Student: The target is large ribosomal subunit protein uL1 from Hyperthermus butylicus.

Target sequence: MSFVPREAVEQAVKEALEISPKRNFKQSVDLIVVLRDIDLRSPQGRIREVVILPHPPKKHVRICVAADGDMAVKAKEVADRVLTREELQGLVGNRKAAKKIAEFCDWVIVKADLMPLVGRTLAPALGPRGKVPIPVPPNANIAEIVKTYRSAVMLRAKDQPQVMCRVGTEDMPVNEIVDNIFKVLSTLEGKLPNARHNIAKVIVKLTMGPPVEVKLR

Starting minibinder: SNLSDEDIFWILVFTLAEVIRDDEEDELYRDARKLLEESDDDPLDLMAKLYRRFDLDEDEQEEFANRVRRSFRFVGISDEETERIIRYLRQ

Folding the sequences together gives this model.
């Protein structure tokens, strides 16, 4: 992205880390991209993409796996929650339990032949939270998939012409946070009709810190 | 691979959810469940009926097709079968 200089991003990240008040908890580093001249009702304006960050933020991402058989056994060693066929069947008609699962799970990975059960039980709770279950082949290497999704963020424009996602944590090297920012920006460039025009502002902030604007070219 | 027509139906429903407006997602899931509960028709015929209800324009149909291609390739559905299903839904 020629209009977003790497040095300007690096300086904004350094400044955001420096000026943010110290807290008793580890803060995330968030990227906010303000858009302009985008019709949010069009496919180009309804941005909704999973982005795998090259450097995983140092904050736990909760991965849930809906599976049975061998995949369930292997998933129990790596996932935060495993939902078996029996457990999913027990969720039928239980909206309160489905809501708790949808709130707990940052990502729901589904053995593809369990998608009908997930559709009947979890979809009404996942939809309002902006979460869509991710089907995987029954013979997939579930450990690799769980590892991959530990680095996943959702890039989404909803009611406002902006996207926001976590691109790191304050204890990460600046160059890694910058690499993650450019992964998100390149993904946006691929979805936007004219990224140079449509990107109005690029902002970096810590969770509880003040915003720092990247100087665009 | 060994995915049933109902497995494919739900993968398509979740893919459609990524393309339609946020305020249409609850209707999509409700209608999908209702069609499967109330009909003995082939799930792919039910999907075609559901798909037409949302009346996607050309750009939306292409975005849906691209997302189907990615998802189906990941779960092991051949490109040939994927294109047949996309064509079937678009007719």
């Amino acid at each position: 992205m020629s209009f977003v200089p790497r040095e300007a991003v690096e300086q904004a990240v350094k400044e955001a880390l420096e000026i943010s008040p110290k807290r008793n908890f580890k803060q995330s580093v968030d990227l906010i991209v303000v858009l302009r001249d985008i019709d949010l009702r069009s496919p180009q304006g309804r941005i909704r993409e999973v982005v795998i960050l090259p450097h995983p933020p140092k904050k736990h991402v909760r991965i849930c796996v809906a599976a049975d058989g061998d995949m369930a056994v292997k998933a129990k060693e790596v996932a935060d929650r495993v939902l078996t066929r029996e457990e999913l069947q027990g969720l039928v008609g239980n909206r309160k339990a489905a809501k708790k699962i949808a709130e707990f799970c940052d990502w729901v990975i589904v053995k593809a032949d369990l998608m009908p059960l997930v559709g009947r039980t979890l979809a009404p709770a996942l939809g309002p939270r902006g979460k869509v279950p991710i089907p995987v082949p029954p013979n997939a290497n579930i450990a690799e998939i769980v590892k991959t999704y530990r680095s996943a963020v959702m890039l989404r424009a909803k009611d406002q012409p902006q996207v926001m996602c976590r691109v790191g944590t304050e204890d990460m090297p600046v160059n890694e946070i910058v690499d993650n920012i450019f992964k998100v920006l390149s993904t946006l460039e691929g979805k936007l009709p004219n990224a140079r025009h449509n990107i109005a502002k690029v902002i970096v902030k810590l969770t509880m810190g003040p915003p720092v604007e990247v100087k665009l070219r | 691979s060994n995915l049933s027509d109902e497995d494919i139906f739900w993968i398509l429903v979740f893919t459609l959810a990524e393309v339609i407006r946020d305020d249409e997602e609850d209707e999509l899931y409700r209608d999908a469940r209702k069609l499967l509960e109330e009909s003995d028709d082939d799930p792919l015929d039910l999907m075609a009926k559901l798909y037409r209800r949302f009346d996607l324009d050309e750009d939306e149909q292409e975005e849906f097709a691209n997302r189907v291609r990615r998802s189906f390739r990941f779960v092991g559905i051949s490109d040939e079968e994927t294109e047949r299903i996309i064509r079937y839904l678009r007719q």

Tutor: Every structure and binding effect here is computed, with nothing measured.

Student: What does W10Y do, in the binder's first helix?

Tutor: It scores below the start, which remains the working design. W10 lies against target M115, P116 and G119, and tyrosine reaches the same residues. Its smaller ring probably covers this nonpolar stretch of helix less fully.

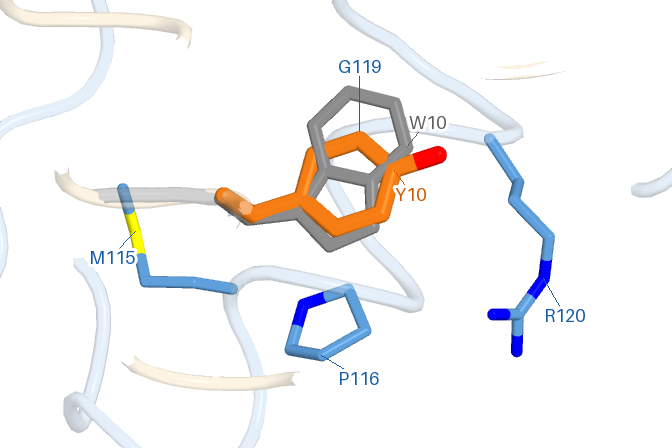
W10Y beside target M115, P116, G119 and R120, with the old side chain gray, the new one orange and target residues blue. The close-ups each come from a single predicted structure, whose polar contacts are dashed; the discussion ignores those that don't recur across predictions.

Student: And R67D, in helix 4?

Tutor: That candidate is a far poorer predicted binder and is set aside. R67 forms a salt bridge with target E49 and a hydrogen bond to the backbone of target R48. Aspartate, short and negative, makes neither. Binder A17 and V19 also lose their backbone hydrogen bonds to target R48 and R46, so R67 may help seat this whole region.

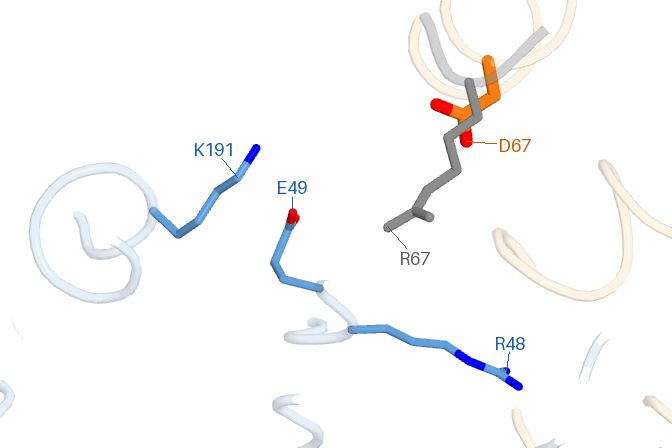
R67D with target R48, E49 and K191.

Student: How do W10Y, R21D, E60Y and E63D fare together?

Tutor: They score about level with the start, and none is kept. Y10 retains tryptophan's partners, while D21, in a loop, gains a salt bridge to target R46. Y60 trades its salt bridge with R46 for a hydrogen bond and also bonds to the target backbone at R41 and S42. D63 still pairs with target K191. Gains may offset the cost of W10Y, but this candidate cannot show which edit compensates.

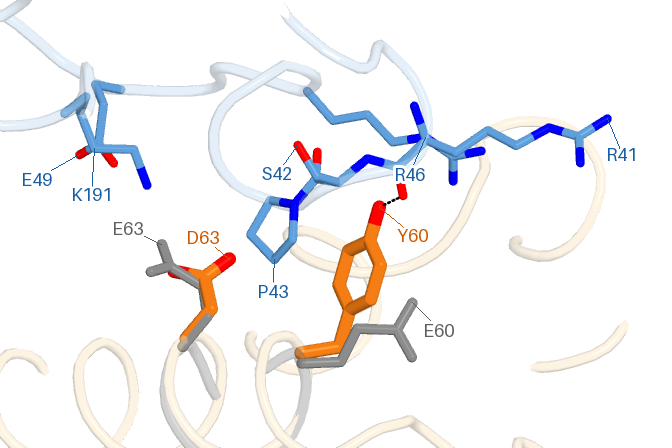
E60Y and E63D with target R41, S42, P43, R46, E49 and K191.

Student: What about E18Q, in helix 1?

Tutor: It comes out slightly ahead in the prediction and enters the working design. Both side chains rest against target V132, so the contacts don't explain the gain. A neutral amide may be easier than a charge to place beside valine.

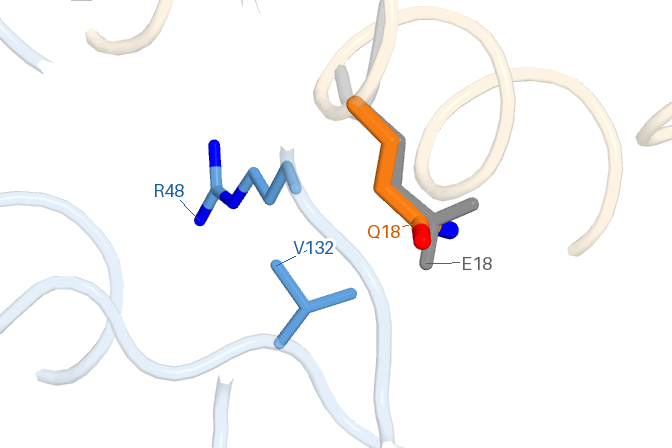
E18Q beside target R48 and V132.

Student: What happens with W10K?

Tutor: It is computed to be strongly unfavorable, so W10 stays. The binder can no longer be placed reliably on the target, which leaves any new contacts uncertain. A flexible, charged lysine is presumably a poor substitute for a broad ring over target M115, P116 and G119.

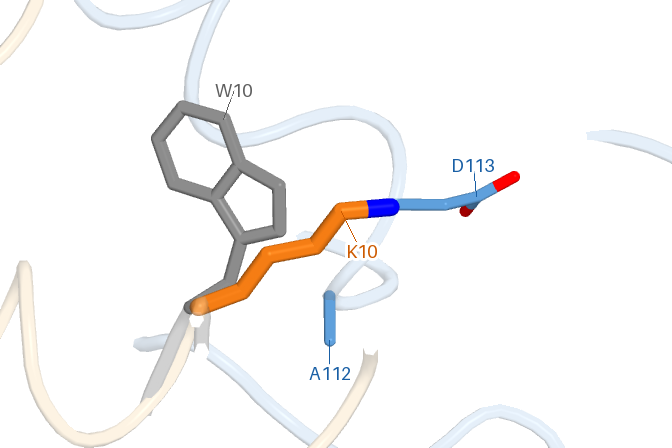
W10K with target A112 and D113, the old binder overlaid on the new pose.

Student: And F74Y, in helix 4?

Tutor: This candidate scores far below the working design and is dropped. Either ring meets target V136 and P137, but the added hydroxyl may be hard to accommodate in nonpolar surroundings. Contacts also disappear elsewhere, including a salt bridge from binder R70 to target E49, though none clearly accounts for so large a fall.

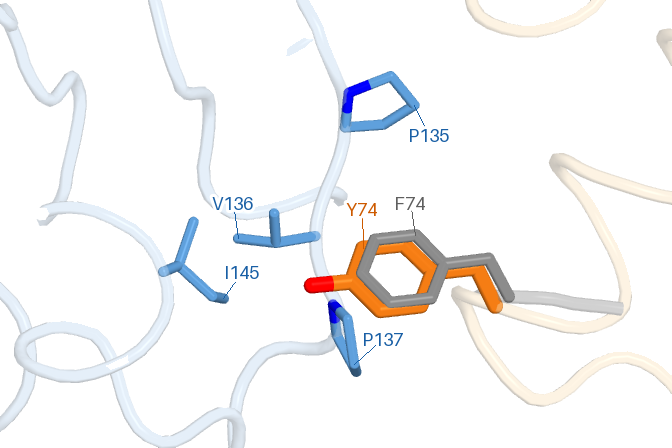
F74Y among target P135, V136, P137 and I145.

Student: How does R33L do, in helix 2?

Tutor: It gives a better predicted binder and is carried forward with E18Q. The arginine only grazes target G119, R120 and P124, whereas leucine settles against R120. The likely benefit is nonpolar contact with that side chain, along with removal of a positive charge near another.

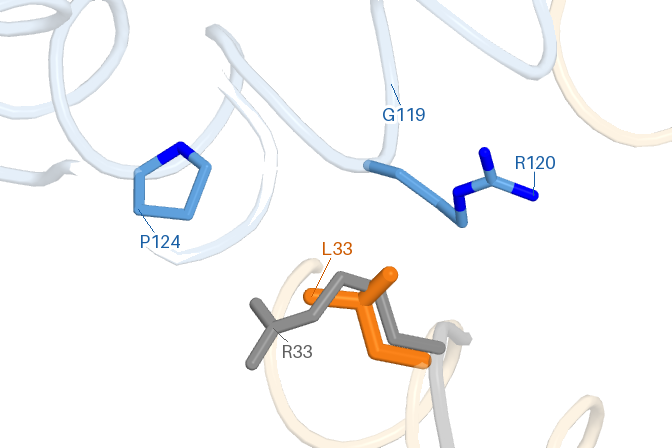
R33L with target G119, R120 and P124.

Student: What does N66R bring to helix 4?

Tutor: The prediction is essentially unchanged, so N66 stays. Asparagine has no consistent partner on the target. Arginine reaches target E49 for a salt bridge but also approaches target K191, and the attraction and repulsion may cancel.

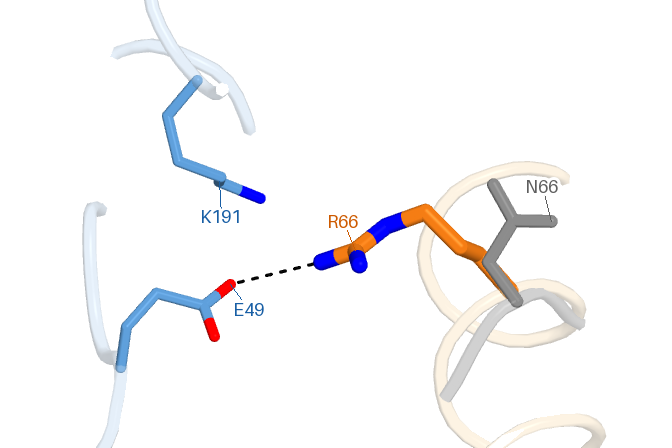
N66R with target E49 and K191.

Student: What about E60Y by itself?

Tutor: It scores about even with the working design and is not adopted. On helix 4, E60 touches target P43 and pairs with target R46. Tyrosine gives up that salt bridge, lies along the target loop from R41 to P43, and hydrogen bonds to its backbone. This looks like an exchange of comparable interactions.

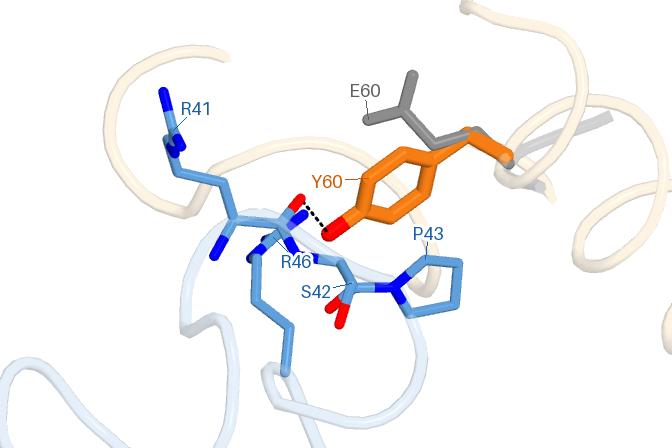
E60Y beside target R41, S42, P43 and R46.

Student: And F74V?

Tutor: It comes out neither ahead nor behind, and F74 is retained. Valine loses the ring's contact with target V136 and only brushes P135 and P137. The ring therefore seems dispensable, which suggests that tyrosine's trouble comes from its hydroxyl.

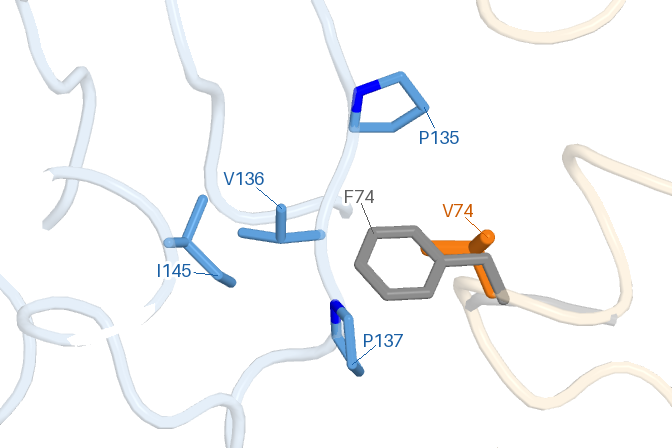
F74V among target P135, V136, P137 and I145.

Student: What does D26A do, in helix 2?

Tutor: The edit is computed to be unfavorable and is left out. D26 makes only glancing contact with target P128, and alanine has no lasting contact at all. Elsewhere, binder E63 loses its salt bridge to target K191, while binder E25 gains one to target R156. These shifts offer no clear explanation.

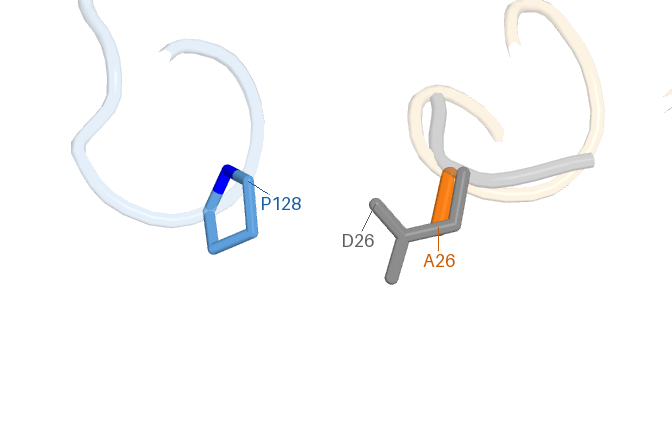
D26A near target P128.

Student: How about D7A, D31E, D57S and S71T together?

Tutor: That candidate scores above the working design and replaces it. In helix 1, A7 keeps contact with target P116 while removing an acid from beside target D113. In helix 4, T71 sits against target P135, which serine scarcely reaches. Positions 31 and 57 hold no regular contact before or after, and binder W10 now also meets target R120. Less repulsion and closer packing are plausible reasons, but no single edit can take the credit.

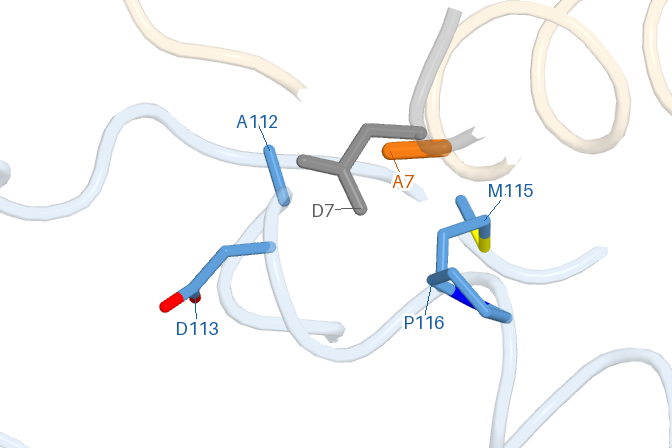
D7A with target A112, D113, M115 and P116.

Student: What happens with Y29V, in helix 2?

Tutor: Predicted binding is much the same, so Y29 stays. Tyrosine contacts target A123 and G127, while valine contacts A123 and P124. Both offer nonpolar surface to A123, which may be enough here.

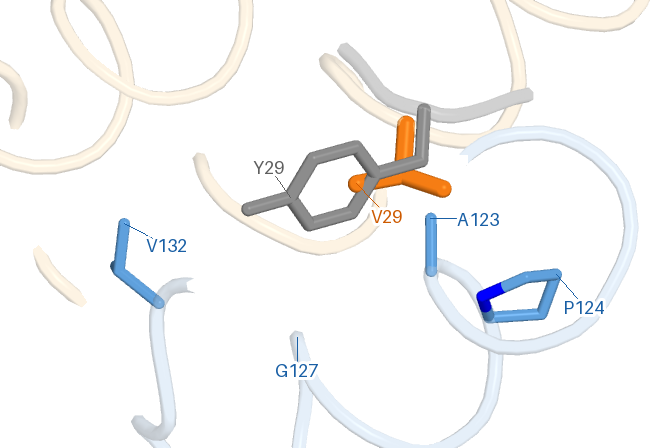
Y29V with target A123, P124, G127 and V132.

Student: And E63D alone, in helix 4?

Tutor: It roughly ties with the working design and is not kept. E63 touches target P43 and pairs with K191, but sits near the target's negative E49. The shorter aspartate withdraws from all of them, perhaps shedding about as much repulsion as attraction.

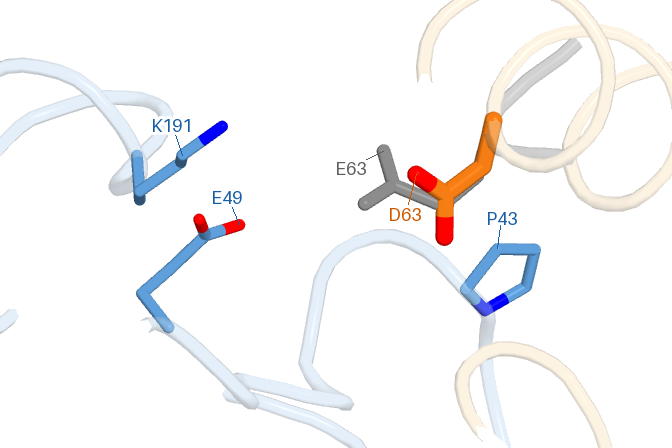
E63D with target P43, E49 and K191.

Student: What comes of combining A7W, F14M, R21Y and R67N?

Tutor: They come out far behind in the prediction and are discarded. In helix 1, M14 keeps target M115 and P133 but loses the ring's contacts with G119, A123 and V132. N67 loses the links to target R48 and E49. W7 adds contact with target A112, and Y21 shifts from target R46 to R41. The losses at binder positions 14 and 67 are likely suspects, the latter echoing R67D, but the effects cannot be separated.

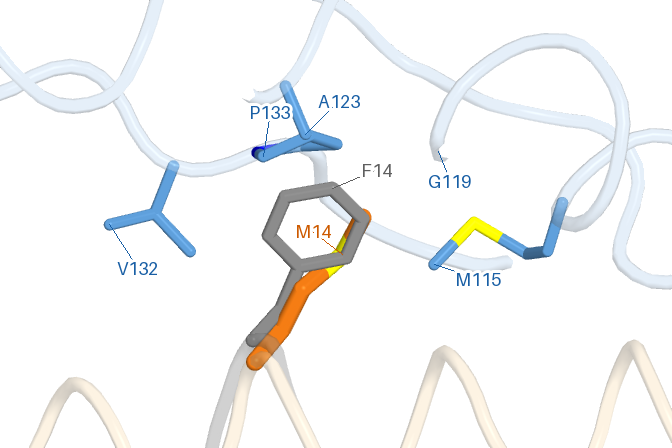
F14M among target M115, G119, A123, V132 and P133.

Student: Which design is best overall?

Tutor: The one carrying D7A, E18Q, D31E, R33L, D57S and S71T. It is a far better predicted binder than the start, with a confidently modelled interface.

Its sequence: SNLSDEAIFWILVFTLAQVIRDDEEDELYREALKLLEESDDDPLDLMAKLYRRFDLSEDEQEEFANRVRRTFRFVGISDEETERIIRYLRQ

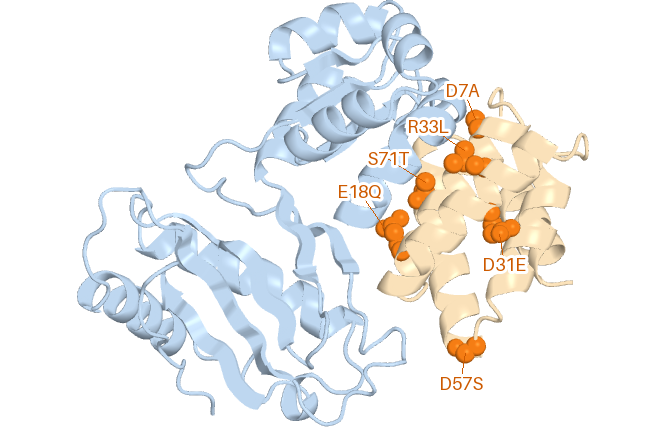
The final complex, with the target pale blue, the binder pale orange and side chains that differ from the start as orange spheres.

Student: So what does this target want from a binder?

Tutor: The predictions favor a nonpolar face on helix 1, where W10, I11 and F14 cover the target around M115, P116, G119 and P133. Position 10 does best with tryptophan among the residues tried. F14 reaches widely, though it is never edited alone. On helix 4, they favor arginine at 67, which engages both target E49 and the backbone of R48.

Around that core, they favor leucine at binder position 33 against target R120 and, slightly, glutamine at 18. Binder A7 and T71 are supported only as part of a group. Binder position 74, near target P137, accepts nonpolar phenylalanine or valine, while 29, 60, 63 and 66 tolerate the alternatives tried without clear gain.

The predictions argue against tyrosine and especially lysine at binder position 10, aspartate at 67, tyrosine at 74 and, for less evident reasons, alanine at 26.